Changes to a minibinder against peptide-methionine (R)-S-oxide reductase

Our target was peptide-methionine (R)-S-oxide reductase: MSKFPAPSQYPVAKSAEEWKSKLTPKEYGVLFNKDTERAGSGEYDKFYPKADEGHFACKACNNPLYSAEAKFNSGCGWPAFDKCYHGSVVTEVDNSWGRRVEILCAKCGGHLGHVFEGERMTPTNERHCVNSASVTFIKGEAPKDVEESKVL

The binder began as this sequence: QSLLSREEIKEKILKIMQDFYKERDKEDPNMQLKKYAENPDLISPNDVNQYVYANKDYIAEKLGVSLEELKEAHLELLEERKRLQAAREAAQ

Modelled complex:
């Protein structure tokens, strides 16, 4: 059972019209219509920044989500992270095409992707499989003294 | 009615994924994806699930099947892949 279940209401709430004015059609579709970008197509698929180069934030609301260090090479065709900033990511079960656990931005509810466990690719044993369109890389000093955690 | 059986759809899904890994290995050999192109039994059920969902319209069009036919085959394939992975882990 997830440690961070998705809430009924999010702290950052905007109308569909407001989000569409800020986001490209692709970004809106991924974040708020739960579209999934095609494997291997995303901006951050082959992007591996160093810890001192920046961090990943929600494309919609700029909530900090993942450190650069959390990104790892899974080979799956989407950006992969093995931990998130504590409390930044929430989960919801998705049974539509087989069971998966959806991950969402804790601030705005924007769809990030899905989390898997048990694959043993890194010590956390979690893979957050994230759409590039859901995140933006913020260059510069990353958040300091922020705990990073699993969500399952 | 589609011209493909349920088993043929499952086989072609894996073939499409093998071709995907083959092309990615050419682009980035350091990811070491050639093993998945050569042996689809190594592809995890999580990756099958994510890939097929993300590419369902492409796969359905390419195979000439409905989304419903694809979904049924996918769910069967996914369960088979889960059993294969469990057997492999028990043998390690």
């Amino acid at each position: 059972m997830s440690k961070f279940p998705a809430p009924s209401q999010y702290p950052v709430a905007k109308s569909a019209e407001e989000w569409k004015s800020k986001l490209t059609p692709k970004e809106y579709g991924v974040l708020f219509n739960k579209d999934t970008e095609r494997a291997g197509s995303g901006e951050y698929d082959k992007f591996y920044p160093k810890a001192d180069e920046g961090h990943f934030a929600c494309k919609a609301c700029n909530n900090p989500l993942y450190s650069a260090e959390a990104k790892f090479n899974s080979g799956c065709g989407w950006p992969a992270f093995d931990k998130c900033y504590h409390g930044s990511v929430v989960t919801e079960v998705d049974n539509s095409w087989g069971r998966r656990v959806e991950i969402l931005c804790a601030k705005c509810g924007g769809h990030l992707g899905h989390v898997f466990e048990g694959e043993r690719m890194t010590p956390t044993n979690e893979r957050h499989c994230v759409n590039s369109a859901s995140v933006t890389f913020i260059k510069g000093e990353a958040p300091k003294d922020v705990e990073e955690s699993k969500v399952l | 009615q589609s011209l493909l059986s349920r088993e043929e759809i499952k086989e072609k899904i894996l073939k499409i994924m093998q071709d995907f890994y083959k092309e990615r290995d050419k682009e980035d050999p350091n990811m070491q994806l050639k093993k998945y192109a050569e042996n689809p039994d190594l592809i995890s059920p999580n990756d099958v699930n994510q890939y097929v969902y993300a590419n369902k319209d492409y796969i359905a069009e390419k195979l000439g099947v409905s989304l419903e036919e694809l979904k049924e085959a996918h769910l069967e394939l996914l369960e088979e892949r889960k059993r294969l992975q469990a057997a492999r882990e028990a043998a390690q």

Every structure and every verdict on binding came from a computed prediction, not a measurement.

1. With the binder changes D47M and N49E, the predicted interface was less stable than that of the parent sequence, our best design so far. E49 gained a salt bridge to target R100, but M47 gave up the one to target R127. Binder Q50 also moved its hydrogen bond from R100 to R127, and binder Y51 left target A39. The new charge pair apparently could not cover those losses, and neither change was kept.

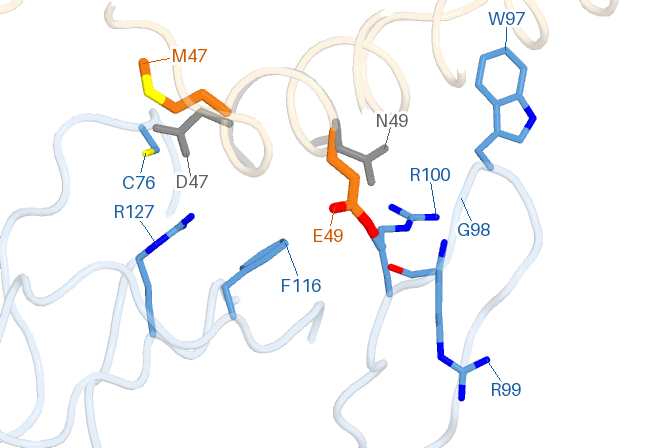
Binder changes N49E and D47M, with old side chains in gray, new ones in orange, and target residues, including R100, F116 and R127, in blue. Here and below, any dashes link polar atoms that lie close in one sampled model; the description keeps to bonds found in a majority of the models.

2. What E27S and K71Q did to predicted binding was leave it about as it was. S27 replaced a salt bridge to target K46 with a hydrogen bond. Q71 did what the lysine had done, lying against target W97 and hydrogen bonding to the backbone of target S96. Neither charge seemed essential, and the parent sequence stayed.

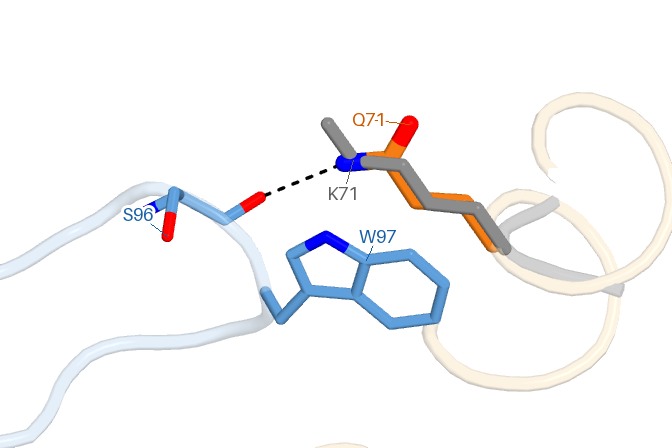
K71Q beside target S96 and W97.

3. N46H and L75I, compared with the parent sequence, produced looser modelled binding. H46 still touched target F116 and E119 but lacked the asparagine's hydrogen bond to E119, which binder S44 now made. I75 lost the leucine's contact with target W97 and only grazed target G98. Either change could have been responsible, and both were dropped.

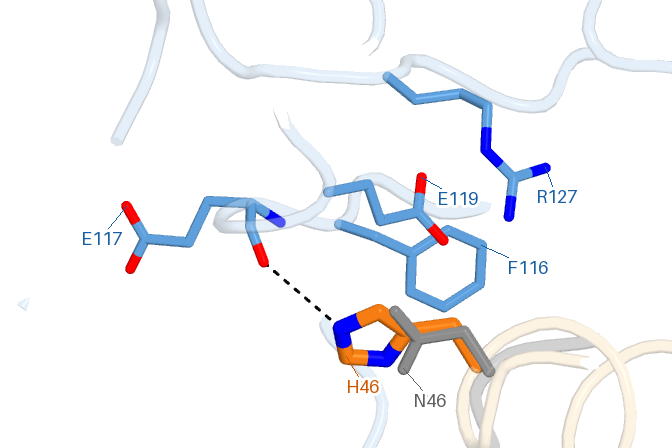
N46H with target F116, E117, E119 and R127.

4. Set against the parent sequence, the pair Y58R and K71S roughly matched it in predicted binding. R58 rested on target R38 as the tyrosine had, although this put like charges together. S71 stayed against target W97 without the hydrogen bond to the backbone of target S96. Both costs looked tolerable, but the pair was not adopted.

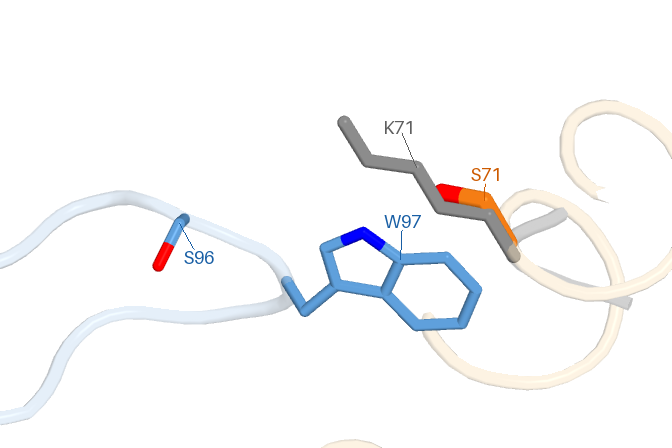
K71S next to target S96 and W97.

5. After Y21L and N46R, the modelled interface was far less stable, and the mutant was discarded. Y21 had only brushed target G75, and L21 made no lasting contact. R46 stayed on target F116 but hydrogen bonded to the backbone of target E117 in place of E119, while binder Q50 lost its hydrogen bond to target R100. Arginine may have been too long here, though removing the tyrosine could also have disturbed the binder's own fold.

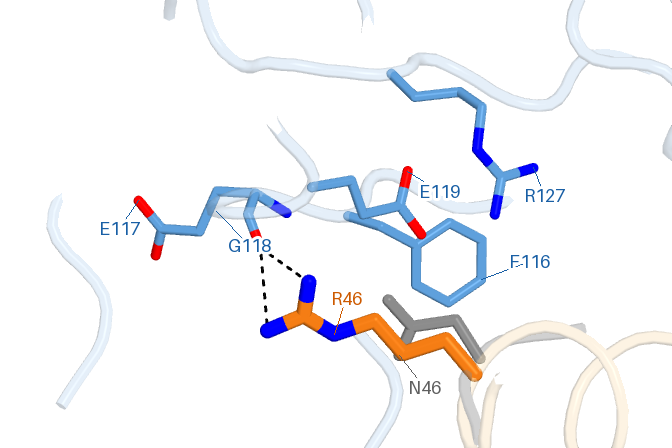
N46R among target F116, E117, G118, E119 and R127.

6. What Q50E and K71R did to computed binding was leave it essentially unchanged. On the binder's third helix, E50 kept the contacts with target W78 and F116, turned a hydrogen bond with target R100 into a salt bridge, and added a hydrogen bond to target H114. R71 preserved the lysine's contacts. That chemistry looked attractive, so the contacts did not explain the tie, and the parent sequence remained.

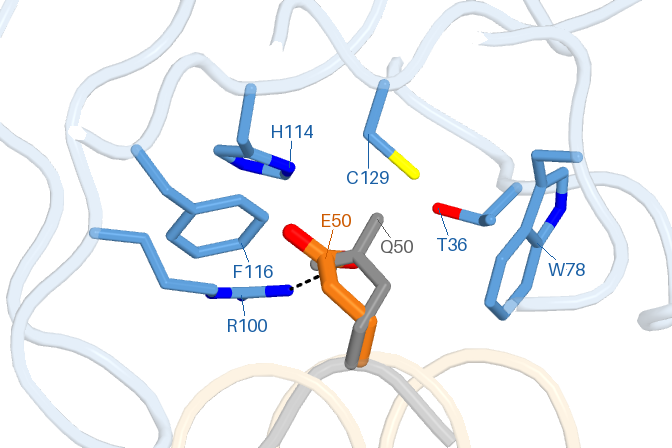
Q50E with target W78, R100, H114 and F116.

7. R24Y and L75V produced predicted binding equivalent to that of the parent sequence. On the first helix, Y24 exchanged a salt bridge to target D45 for a hydrogen bond and settled against target G40, K46 and G77. The shorter V75 no longer reached target W97. A gain may have offset a loss, or both may have mattered little. Neither change went forward.

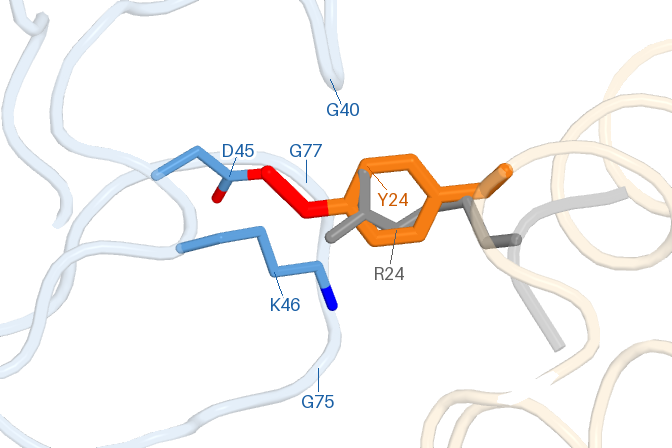
R24Y near target G40, D45, K46 and G77.

8. The pair R24A and L75F underperformed the parent sequence in predicted binding and was set aside. Alanine could not reach target D45, whereas F75 maintained the contact with target W97 and added target G98. That made position 24 the likelier cause, since arginine and tyrosine had each offered D45 a polar partner, although neither change was tested alone.

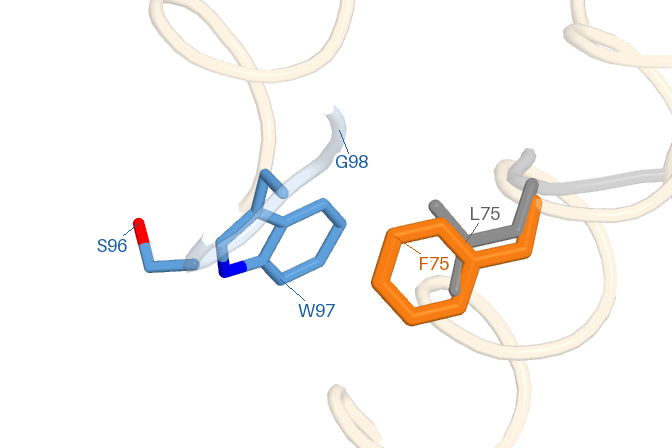
L75F beside target S96, W97 and G98.

9. Following S44K and L70M, the computed interface was about as stable as before. Loop residue S44 had scarcely reached target E119. The lysine lay along target E119 and M121 but also approached the positive charge of target R127, perhaps cancelling any benefit. M70 took over the leucine's contact with target W97, and the parent sequence stood.

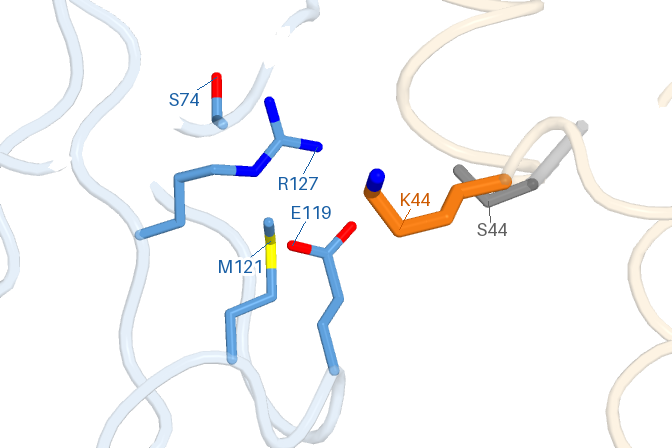
S44K with target S74, E119, M121 and R127.

10. What D47E and Y58F did to expected binding was leave it much the same. E47 retained the salt bridge to target R127, still near the negative charge of target E119, while F58 lost contact with target R38. Taken with the first mutant, this suggested that an acid at position 47 mattered more than its length. Neither change was retained.

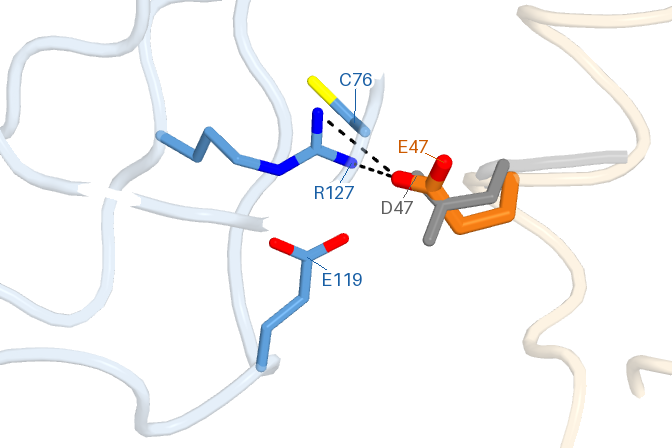
D47E alongside target C76, E119 and R127.

11. N39D and L67K, compared with the parent sequence, gave equivalent modelled binding. Binder position 39 sat in a loop with no persistent target contact either way, and position 67 only skimmed target W97 as leucine or lysine. These new charges were probably too peripheral to matter, and they were not kept.

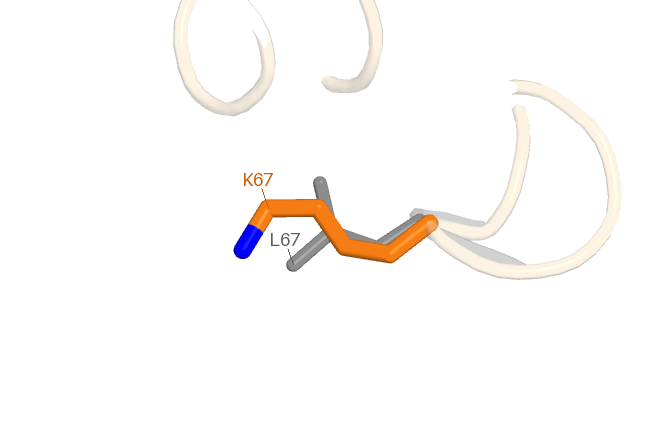
L67K, with no target residue close enough to be drawn.

12. Against the parent sequence, L75Y and E89R came out about level in predicted binding. Y75 leaned on target W97 as leucine had. Farther along the fourth helix, R89 hydrogen bonded to the backbone of target G118, where glutamate had found no stable partner. A bond from a flexible side chain near the chain's end may have been worth little, and the parent sequence stayed.

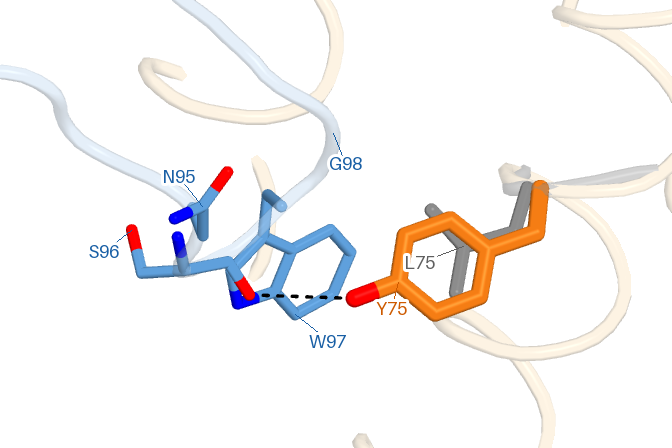
L75Y with target N95, S96, W97 and G98.

13. With Y58R and L75K, the predicted interface was about as stable as before. This time R58 did not hold the tyrosine's contact with target R38, and K75 let go of target W97, while binder N49 gained a hydrogen bond to that tryptophan's backbone. The original contacts at positions 58 and 75 therefore seemed dispensable. The mutant was not carried forward.

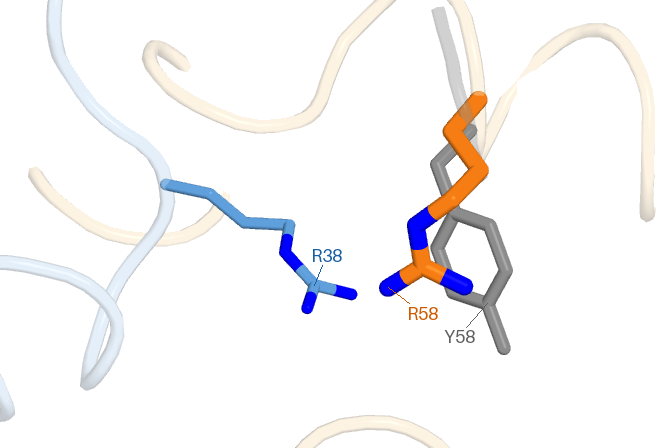
Y58R and target R38.

14. What Y53L and Y58L did to modelled binding was leave it roughly where it was. L53 still lay against target W97 and R100, suggesting that a nonaromatic hydrophobic side chain could serve there. L58 fell away from target R38, and binder H74 lost its hydrogen bond to the W97 backbone, without evident net cost. The parent sequence was retained.

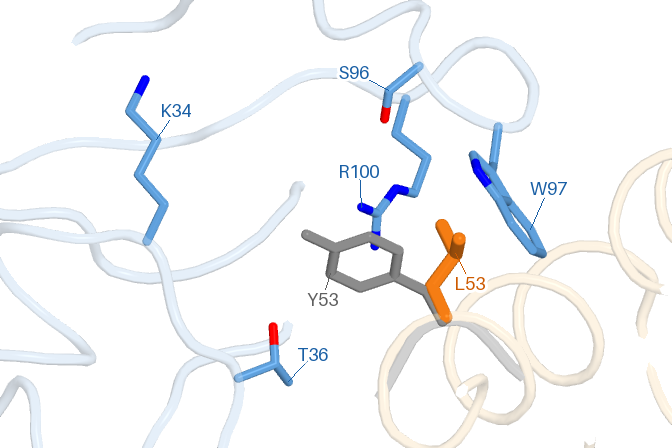
Y53L among target K34, T36, W97 and R100.

15. L33V and Q50E produced tighter predicted binding, and this mutant became the parent sequence. V33 preserved the loop's contact with target G75. E50 again replaced glutamine's hydrogen bond to target R100 with a salt bridge and hydrogen bonded to target H114, while binder Y53 reached target T36. A carboxylate plausibly suited that arginine and histidine, but the same contacts had yielded only a tie alongside K71R. The accompanying change seemed to matter, so Q50E could not take sole credit.

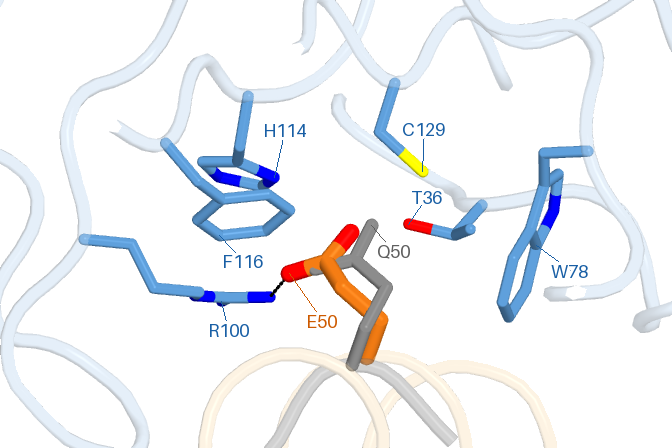
Q50E amid target T36, W78, R100, H114, F116 and C129.

16. The pair M31I and Y51F roughly matched the new parent sequence in computed binding. In that parent, M31 had touched target K46, whereas I31 found no regular partner, and binder D28 took up the K46 contact. F51 sat on target A39 just as tyrosine had, so the hydroxyl appeared unnecessary. Neither change was adopted.

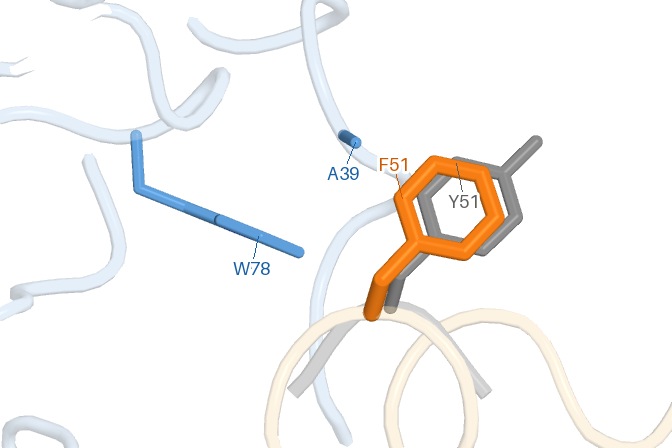
Y51F beside target A39 and W78.

17. After E27H and A54M, the predicted interface was more stable, and both changes were kept. H27 gave up the salt bridge to target K46 and made only glancing contact. M54 kept alanine's contacts with target T36 and W78, extended to target E37, and hydrogen bonded through its backbone to T36. Binder F20 and R24 also gained contacts with target G77 and G75, respectively, although binder N49 and K71 lost hydrogen bonds to the target backbone. Methionine plausibly filled space that alanine had left open, but neither change was tested alone.

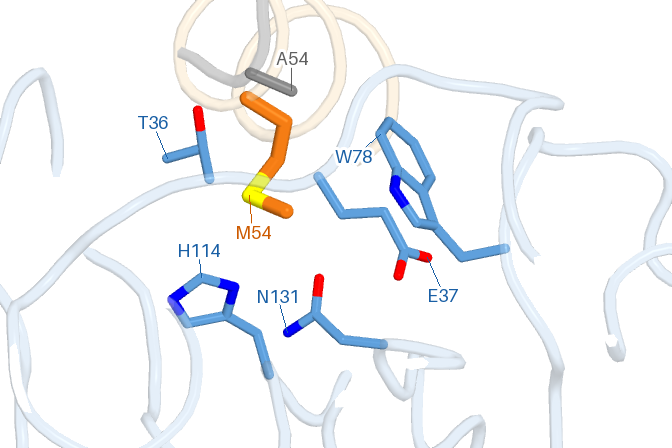
A54M with target T36, E37, W78, H114 and N131.

That last mutant was the best overall. It carried E27H, L33V, Q50E and A54M, its interface was modelled with confidence, and its predicted binding was far better than the starting design's.

Here was the final sequence: QSLLSREEIKEKILKIMQDFYKERDKHDPNMQVKKYAENPDLISPNDVNEYVYMNKDYIAEKLGVSLEELKEAHLELLEERKRLQAAREAAQ

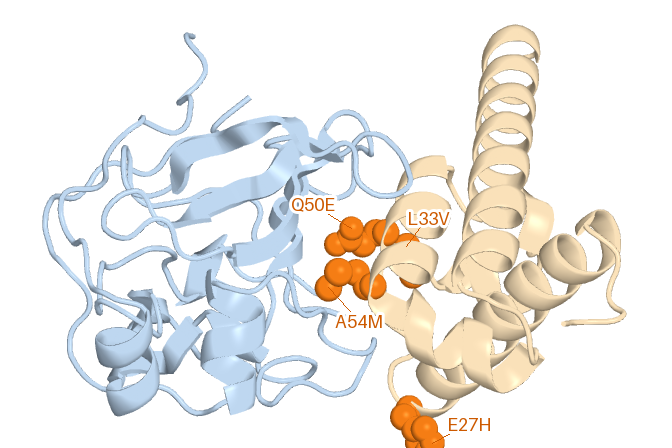
The whole final complex, with the target in pale blue, the binder in pale orange, and side chains that differ from the start as orange spheres.

So what did this target want from a binder? The predictions favored a third helix that combined packing with well-placed polar groups. In the best design, glutamate at binder position 50 met target R100 and H114, and methionine at 54 covered target T36, E37 and W78, though each arrived with a partner change. The favored designs also had asparagine at 46 to hydrogen bond with target E119, and an acid of either length at 47 for target R127. Tyrosine or phenylalanine served at 51, and tyrosine or leucine at 53.

Around that helix, the favored models enclosed target W97 with binder V52, Y53, K56, L70, K71, H74 and L75, largely through nonpolar packing. They also placed binder F20 on target A39, a small hydrophobic side chain at 33 on target G75, and a long hydrogen bond donor at 24 beside target D45. Binder positions 27, 58, 71 and 75 tolerated quite varied chemistry.

The predictions argued against histidine and especially arginine at 46, against removing the acid at 47, and against cutting position 24 back to alanine, with the caution that each warning came from a double mutant. They also gave no reason to trust a new salt bridge or hydrogen bond by itself, since several appeared without any improvement in predicted binding.